A protein surface that mixes charged side chains with exposed hydrocarbon poses a double problem: a binder must cover the nonpolar patches without stripping water from charges it cannot pair. The site studied here, on holo-[acyl-carrier-protein] synthase from Hydrogenovibrio crunogenus, was such a surface, largely helical and rich in arginine and lysine. The binder was an antibody Fv. Every structure and binding verdict below came from calculation, and none from experiment.

Target: MIVGIGTDLVEIARIAALMTKRNEVFAKRILAQQELERFKQHGQPEKFLAKRWAAKEAISKALGTGFTQGVCFTDMIIGHTDQGQPLIELTGKTAEIAQQLGIENWSISISDEAHYAVAFVIAESRS

Starting Fv: VH: EVQLVESGGGLVQPGGSLRLSCATSGFSSSIDIISWVRQPPGKALEWLGFIILLGPHGTTEYSASVKGRFSISRDNSQSILYLQMNTLRAEDSATYYCARDGLTPEEEEYWGQGTSVTVSS VL: DIVMTQSPSSLAVSAGEKVTMSCKSSQSLKARTNSKNALAWYQQKPGQSPKLLIYWASTRASGVPDRFTGSGSGTDFTLTINGVQAEDLAVYYCKQDYGRETFGGGTKLELK

H: and L: mark heavy- and light-chain residues, numbered sequentially along each chain; target residues have no prefix. Each mutant was made from, and compared with, the parent, the best design up to that point.

## Mutant 1

H:Ile33Ala with L:Asp97Leu was predicted to be deleterious. In CDR-H1, H:Ile33 had rested against Leu18 and Arg22, while L:Asp97 in CDR-L3 lay against Lys21 and formed a salt bridge with Arg22. The mutant could not be placed reliably on the target, so the loss of bulk, of charge or of both may have been responsible.

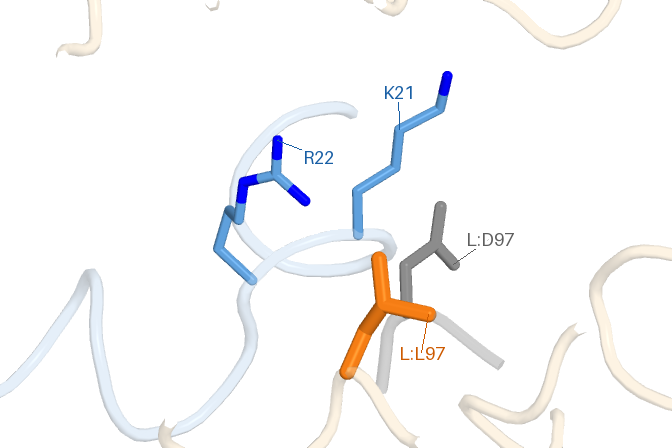
L:Asp97Leu near Lys21 and Arg22, with the old side chain gray, the new one orange and target residues blue. Only one of the repeated predictions is pictured each time, with dashes for its possible hydrogen bonds; the discussion ignores those that don't recur across predictions.

## Mutant 2

H:Thr59Arg, H:Leu103Trp and L:Asp97Leu together were predicted to bind far more weakly. H:Thr59 (CDR-H2) had touched Arg29, and H:Leu103 (CDR-H3) had covered Arg14 and Leu18. No dependable pose emerged. Repulsion from Arg29, crowding by tryptophan and the missing carboxylate were all plausible causes.

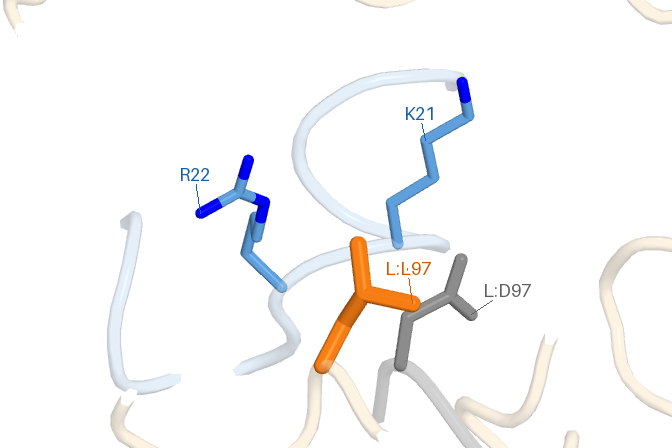
L:Asp97Leu beside Lys21 and Arg22.

## Mutant 3

H:Ile33Leu was predicted to be neutral. Leucine kept the Leu18 contact but gave up Arg22, while H:Thr104 gained a contact with Arg14. Moving the side-chain branch apparently traded one interaction for another, and the parent was retained.

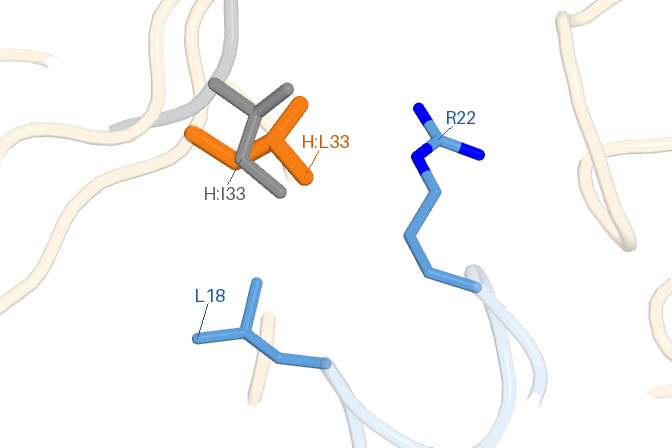
H:Ile33Leu with Leu18 and Arg22.

## Mutant 4

In CDR-L1, L:Arg32Val with L:Thr33Tyr left predicted binding essentially unchanged. Position 32 exchanged contact with Pro45 for a backbone hydrogen bond to Asn23. Where threonine had reached only Met19, tyrosine also spread over Asn23, Phe39 and Pro45. Losses elsewhere, of the H:His57 contact with Phe67 and the H:Gly102 hydrogen bond to Lys21, may have offset this wider coverage.

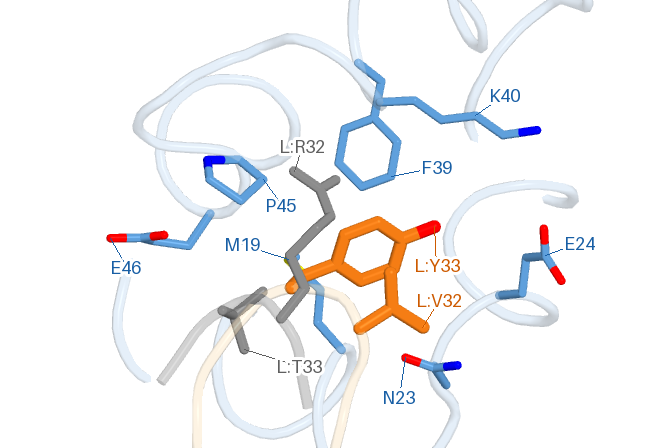
L:Thr33Tyr and L:Arg32Val among Met19, Asn23, Phe39 and Pro45.

## Mutant 5

The pair H:Leu54Trp and H:Leu103Ala was predicted to be neutral. In CDR-H2, tryptophan added Ile30 and Phe73 to leucine's contact with Trp53, but alanine at 103 only grazed Arg14, Ala17 and Leu18. H:Thr59 gained a hydrogen bond to Arg29 and H:Ile31 lost one to Arg14. Gains and losses may have cancelled.

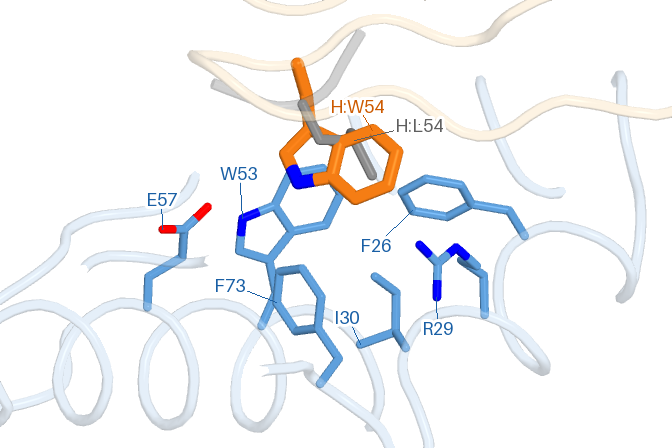
H:Leu54Trp near Ile30, Trp53 and Phe73.

## Mutant 6

H:Gly102Gln made no appreciable difference to predicted binding. This CDR-H3 residue hydrogen-bonded to Lys21 through its backbone both before and after, and the added side chain found no partner.

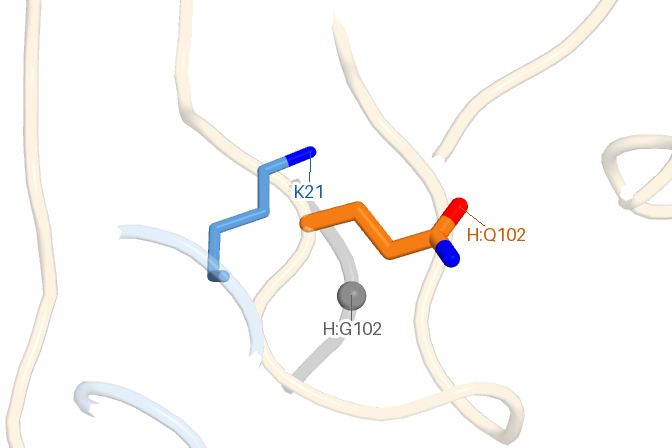
H:Gly102Gln next to Lys21.

## Mutant 7

Weaker binding was predicted for the combination of H:Ile31Thr, L:Thr33Phe and L:Asn34Phe. H:Ile31 (CDR-H1) had packed against Leu18 and made a backbone hydrogen bond to Arg14; in CDR-L1, L:Thr33 had touched Met19 and L:Asn34 had hydrogen-bonded to Thr20. The mutant's pose was uncertain. Threonine offers less nonpolar surface than isoleucine, and phenylalanine cannot replace an amide's hydrogen bond, but no single mutation could be blamed.

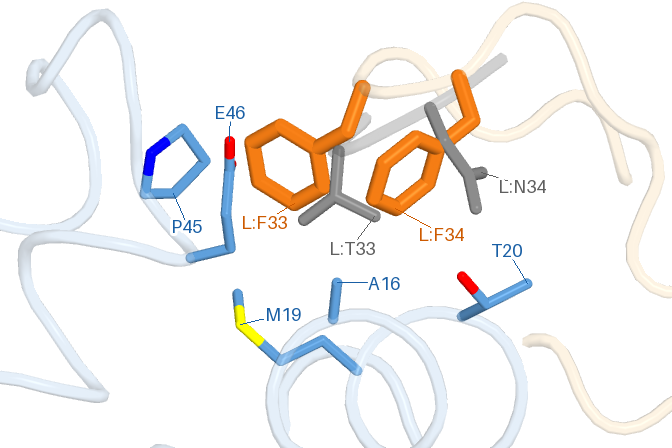
L:Thr33Phe and L:Asn34Phe near Met19, Thr20 and Pro45, with the mutant laid onto the parent's pose.

## Mutant 8

H:Gly102Lys with L:Arg32Ser was predicted to be neutral. Lysine only brushed Lys21, without the former backbone hydrogen bond, and serine left Pro45 for a marginal contact with Asn23. Several heavy-chain contacts around Arg22 and Arg29 were rearranged. Neither original side chain seemed essential.

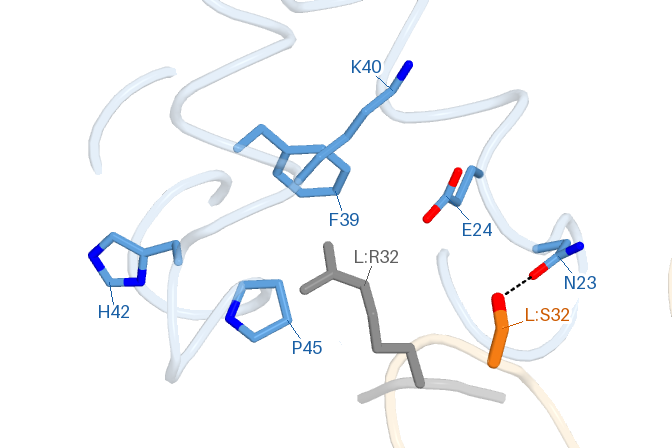
L:Arg32Ser near Asn23 and Pro45.

## Mutant 9

H:Ile33Arg with L:Asp97Gly was predicted to be strongly deleterious. The packing against Leu18 and Arg22 and the salt bridge to Arg22 gave way to no credible pose. The pair added a cation and removed an anion beside Lys21 and Arg22, which probably made the facing surfaces electrostatically incompatible.

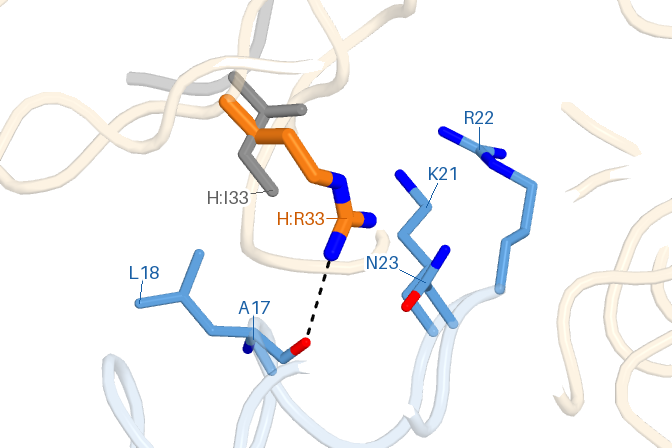
H:Ile33Arg facing Leu18, Lys21 and Arg22.

## Mutant 10

H:Pro56Leu with H:His57Tyr, both in CDR-H2, was predicted to be beneficial, and this mutant became the parent. The local contacts did not explain why: position 56 had no stable partner before or after, and tyrosine lay against Phe67 as histidine had. Elsewhere, H:Thr59 hydrogen-bonded to Arg29, H:Leu103 reached Ala17 and L:Gly99 formed a backbone-to-backbone hydrogen bond with Lys21, although contacts with Phe26 and Thr20 lapsed. Replacing proline may have let the loop, and with it the Fv, settle differently.

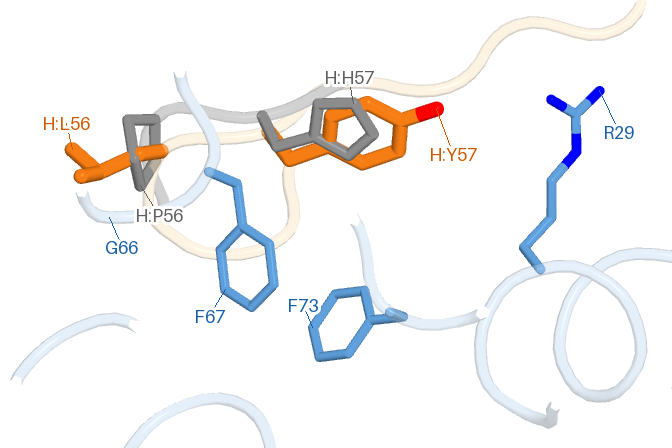
H:His57Tyr and H:Pro56Leu near Gly66, Phe67 and Phe73.

## Mutant 11

Tighter binding was predicted for H:Leu54Ser, H:Gly55Ser and H:Gly102Lys, and all three were carried forward. Position 54 traded packing against Phe26 and Trp53 for a hydrogen bond to Glu57. H:Ser55 came just within reach of Asp8, Glu57 and Lys61, while H:Lys102 lost glycine's bond to Lys21 and had no lasting contact.

H:Leu56 now lay against Lys61 and Gly66, and H:Asp32 paired with Arg14. In exchange, H:Ser29 released Arg14, H:Ile33 left Arg22 and H:Leu103 left Leu18. Small hydroxyl side chains may have suited the charged border of the aromatic patch, though their contribution was not isolated.

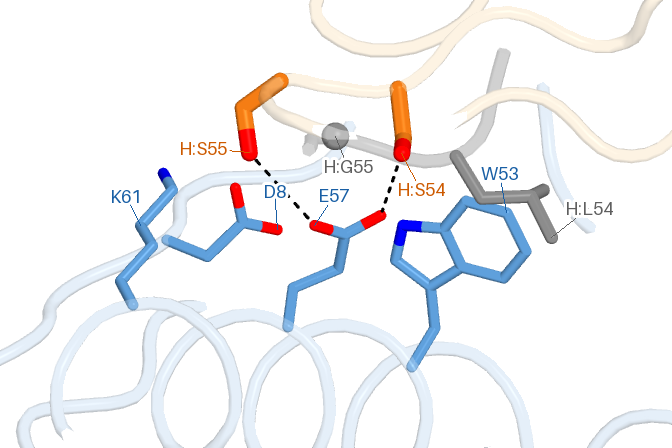
H:Leu54Ser and H:Gly55Ser near Asp8, Trp53, Glu57 and Lys61, with the old binder laid onto the new pose.

## Mutant 12

H:Ile33Leu, made in this parent, was predicted to bind more tightly and was kept. Either isomer packed against Leu18, but with leucine present H:Leu103 regained Leu18 as well. The same mutation had been neutral in mutant 3, where it cost a contact with Arg22. That contact was now already gone, which may explain the different result.

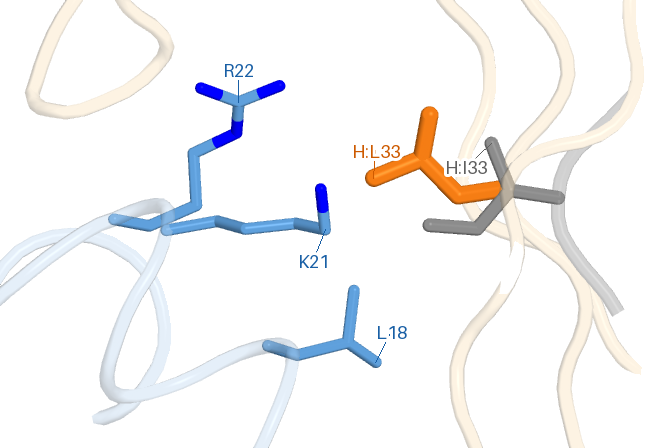
H:Ile33Leu beside Leu18, Lys21 and Arg22.

## Mutant 13

L:Trp56Leu with L:Tyr98Thr was predicted to be deleterious. In CDR-L2, leucine scarcely reached Thr20, which tryptophan had covered. In CDR-L3, threonine preserved the backbone hydrogen bond with Lys21 but lost both packing and a hydrogen bond with Asn23. The smaller side chains seemed too short to span these gaps, and a new contact between H:Asp101 and Lys21 did not compensate.

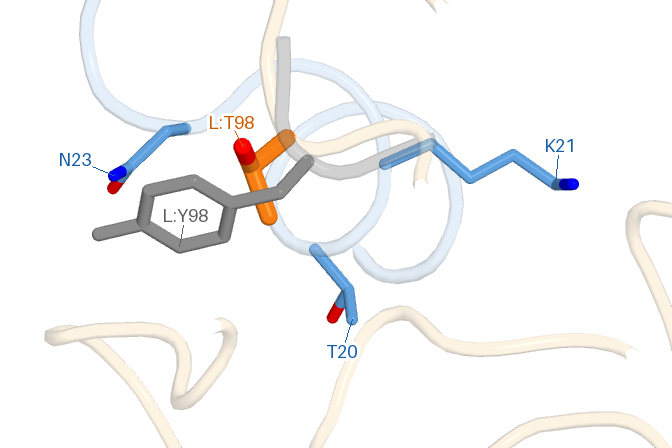
L:Tyr98Thr near Thr20, Lys21 and Asn23.

## Mutant 14

H:Leu33Gln with H:Phe50Asn was predicted to bind much more weakly. H:Leu33 had packed against Leu18, and H:Phe50 (CDR-H2) against Arg22; both amides made only glancing contacts. H:Tyr57 also withdrew from Trp53 and Phe73, which it had come to cover in the parent. Despite a new salt bridge from H:Glu61 to Arg22, polar groups appeared to be poor substitutes for this nonpolar packing.

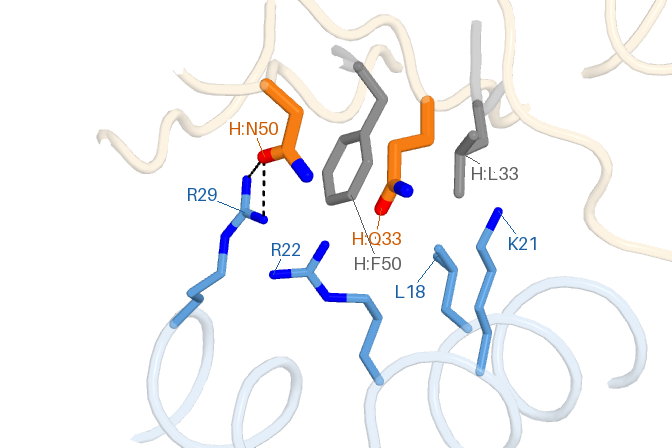
H:Leu33Gln and H:Phe50Asn with Leu18, Lys21, Arg22 and Arg29.

## Mutant 15

A large loss of predicted binding followed H:Tyr57Arg alone. Tyrosine had nestled among Trp53, Phe67 and Phe73, whereas arginine merely skimmed Phe67 and Thr68. H:Leu56 lost Lys61, and the hydrogen bond to Glu57 shifted from H:Ser54 to H:Ser55. This hydrophobic cluster apparently preferred a ring to a flexible cation that is costly to dehydrate.

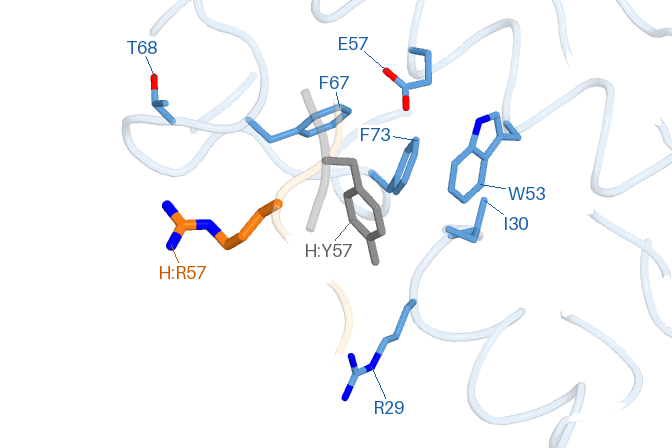
H:Tyr57Arg by Trp53, Phe67, Thr68 and Phe73.

## Mutant 16

H:Ile52Val with L:Tyr98Phe was predicted to be deleterious. In CDR-H2, the shorter valine held Leu18 but no longer reached Phe26. Phenylalanine still lay against Asn23, without tyrosine's hydrogen bonds to Asn23 and the Lys21 backbone. L:Asp97 and L:Gly99 also lost backbone hydrogen bonds to Arg22. Either small deletion, a methylene or a hydroxyl, could have loosened the fit.

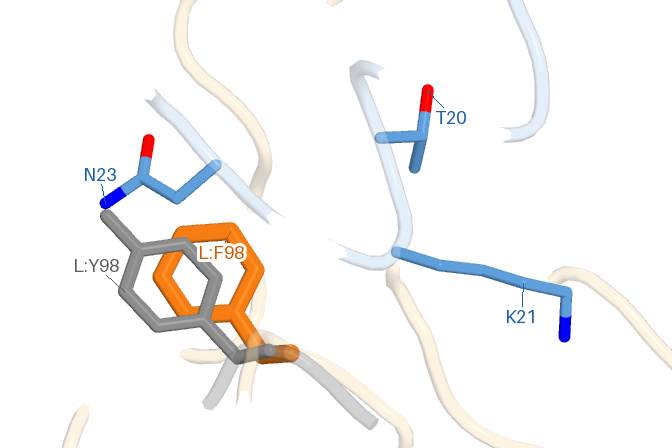
L:Tyr98Phe near Thr20, Lys21 and Asn23.

## Mutant 17

L:Ala31Ser with L:Thr33Phe, both in CDR-L1, was predicted to be beneficial, and the pair was adopted. Serine touched Thr20 more lightly than alanine had, while phenylalanine extended from Met19 to Asn23, Phe39 and Pro45. H:Tyr57 also gained Ile30. The ring was the likelier contributor, but it was never tested alone. Tyrosine had made the same contacts in neutral mutant 4, and phenylalanine had been part of deleterious mutant 7, so any benefit probably depended on the accompanying residues.

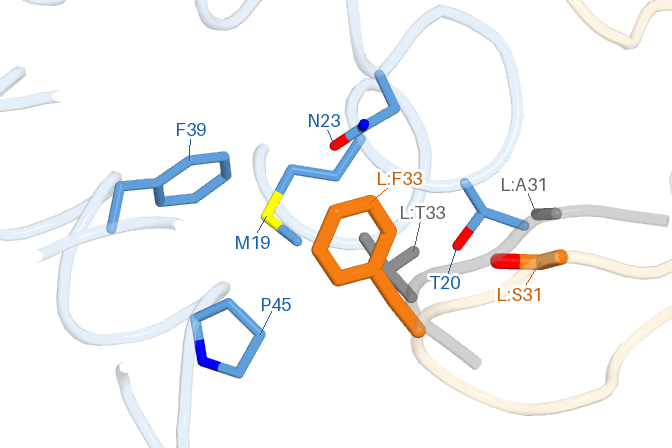
L:Thr33Phe and L:Ala31Ser with Met19, Thr20, Asn23, Phe39 and Pro45.

## The resulting design

Mutant 17 was the best design overall, with a confidently modelled interface and far tighter predicted binding than the starting Fv. It carried H:Ile33Leu, H:Leu54Ser, H:Gly55Ser, H:Pro56Leu, H:His57Tyr, H:Gly102Lys, L:Ala31Ser and L:Thr33Phe.

Final Fv: VH: EVQLVESGGGLVQPGGSLRLSCATSGFSSSIDLISWVRQPPGKALEWLGFIILSSLYGTTEYSASVKGRFSISRDNSQSILYLQMNTLRAEDSATYYCARDKLTPEEEEYWGQGTSVTVSS VL: DIVMTQSPSSLAVSAGEKVTMSCKSSQSLKSRFNSKNALAWYQQKPGQSPKLLIYWASTRASGVPDRFTGSGSGTDFTLTINGVQAEDLAVYYCKQDYGRETFGGGTKLELK

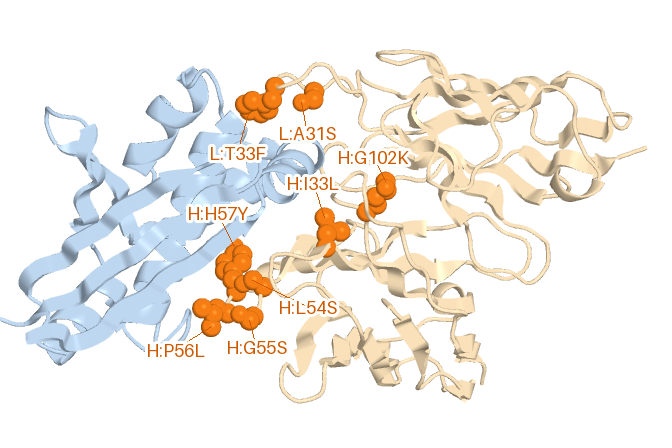
The final complex, with the target pale blue, the binder pale orange and side chains that differ from the start shown as orange spheres.

The predictions favored nonpolar side chains over three patches. The clearest case was H:Tyr57, against Ile30, Trp53, Phe67 and Phe73. Leu18 was covered by the aliphatic H:Leu33, H:Ile52 and H:Leu103, with H:Phe50 nearby on Arg22 and H:Ile31 on Val10, Ile15 and Trp53. The patch of Met19, Phe39 and Pro45 accepted an aromatic ring at L:33.

Around these patches, the models favored carboxylates opposite the target's cations: H:Asp32 and H:Glu107 for Arg14, H:Asp101 and L:Asp97 for Lys21, L:Glu101 for Arg22 and the framework residue H:Glu61 for Arg29. H:Ser54, L:Asn34, H:Thr59 and the CDR-L3 backbone supplied hydrogen bonds, while H:102 and L:32 tolerated varied side chains.

The predictions argued most directly against arginine at H:57. On the evidence of combined mutations only, they also disfavored removing the charge of L:Asp97, placing polar or charged residues at H:33 and H:50, and trimming H:Ile52, L:Trp56 or L:Tyr98, although that tyrosine was no longer among the final model's contacts.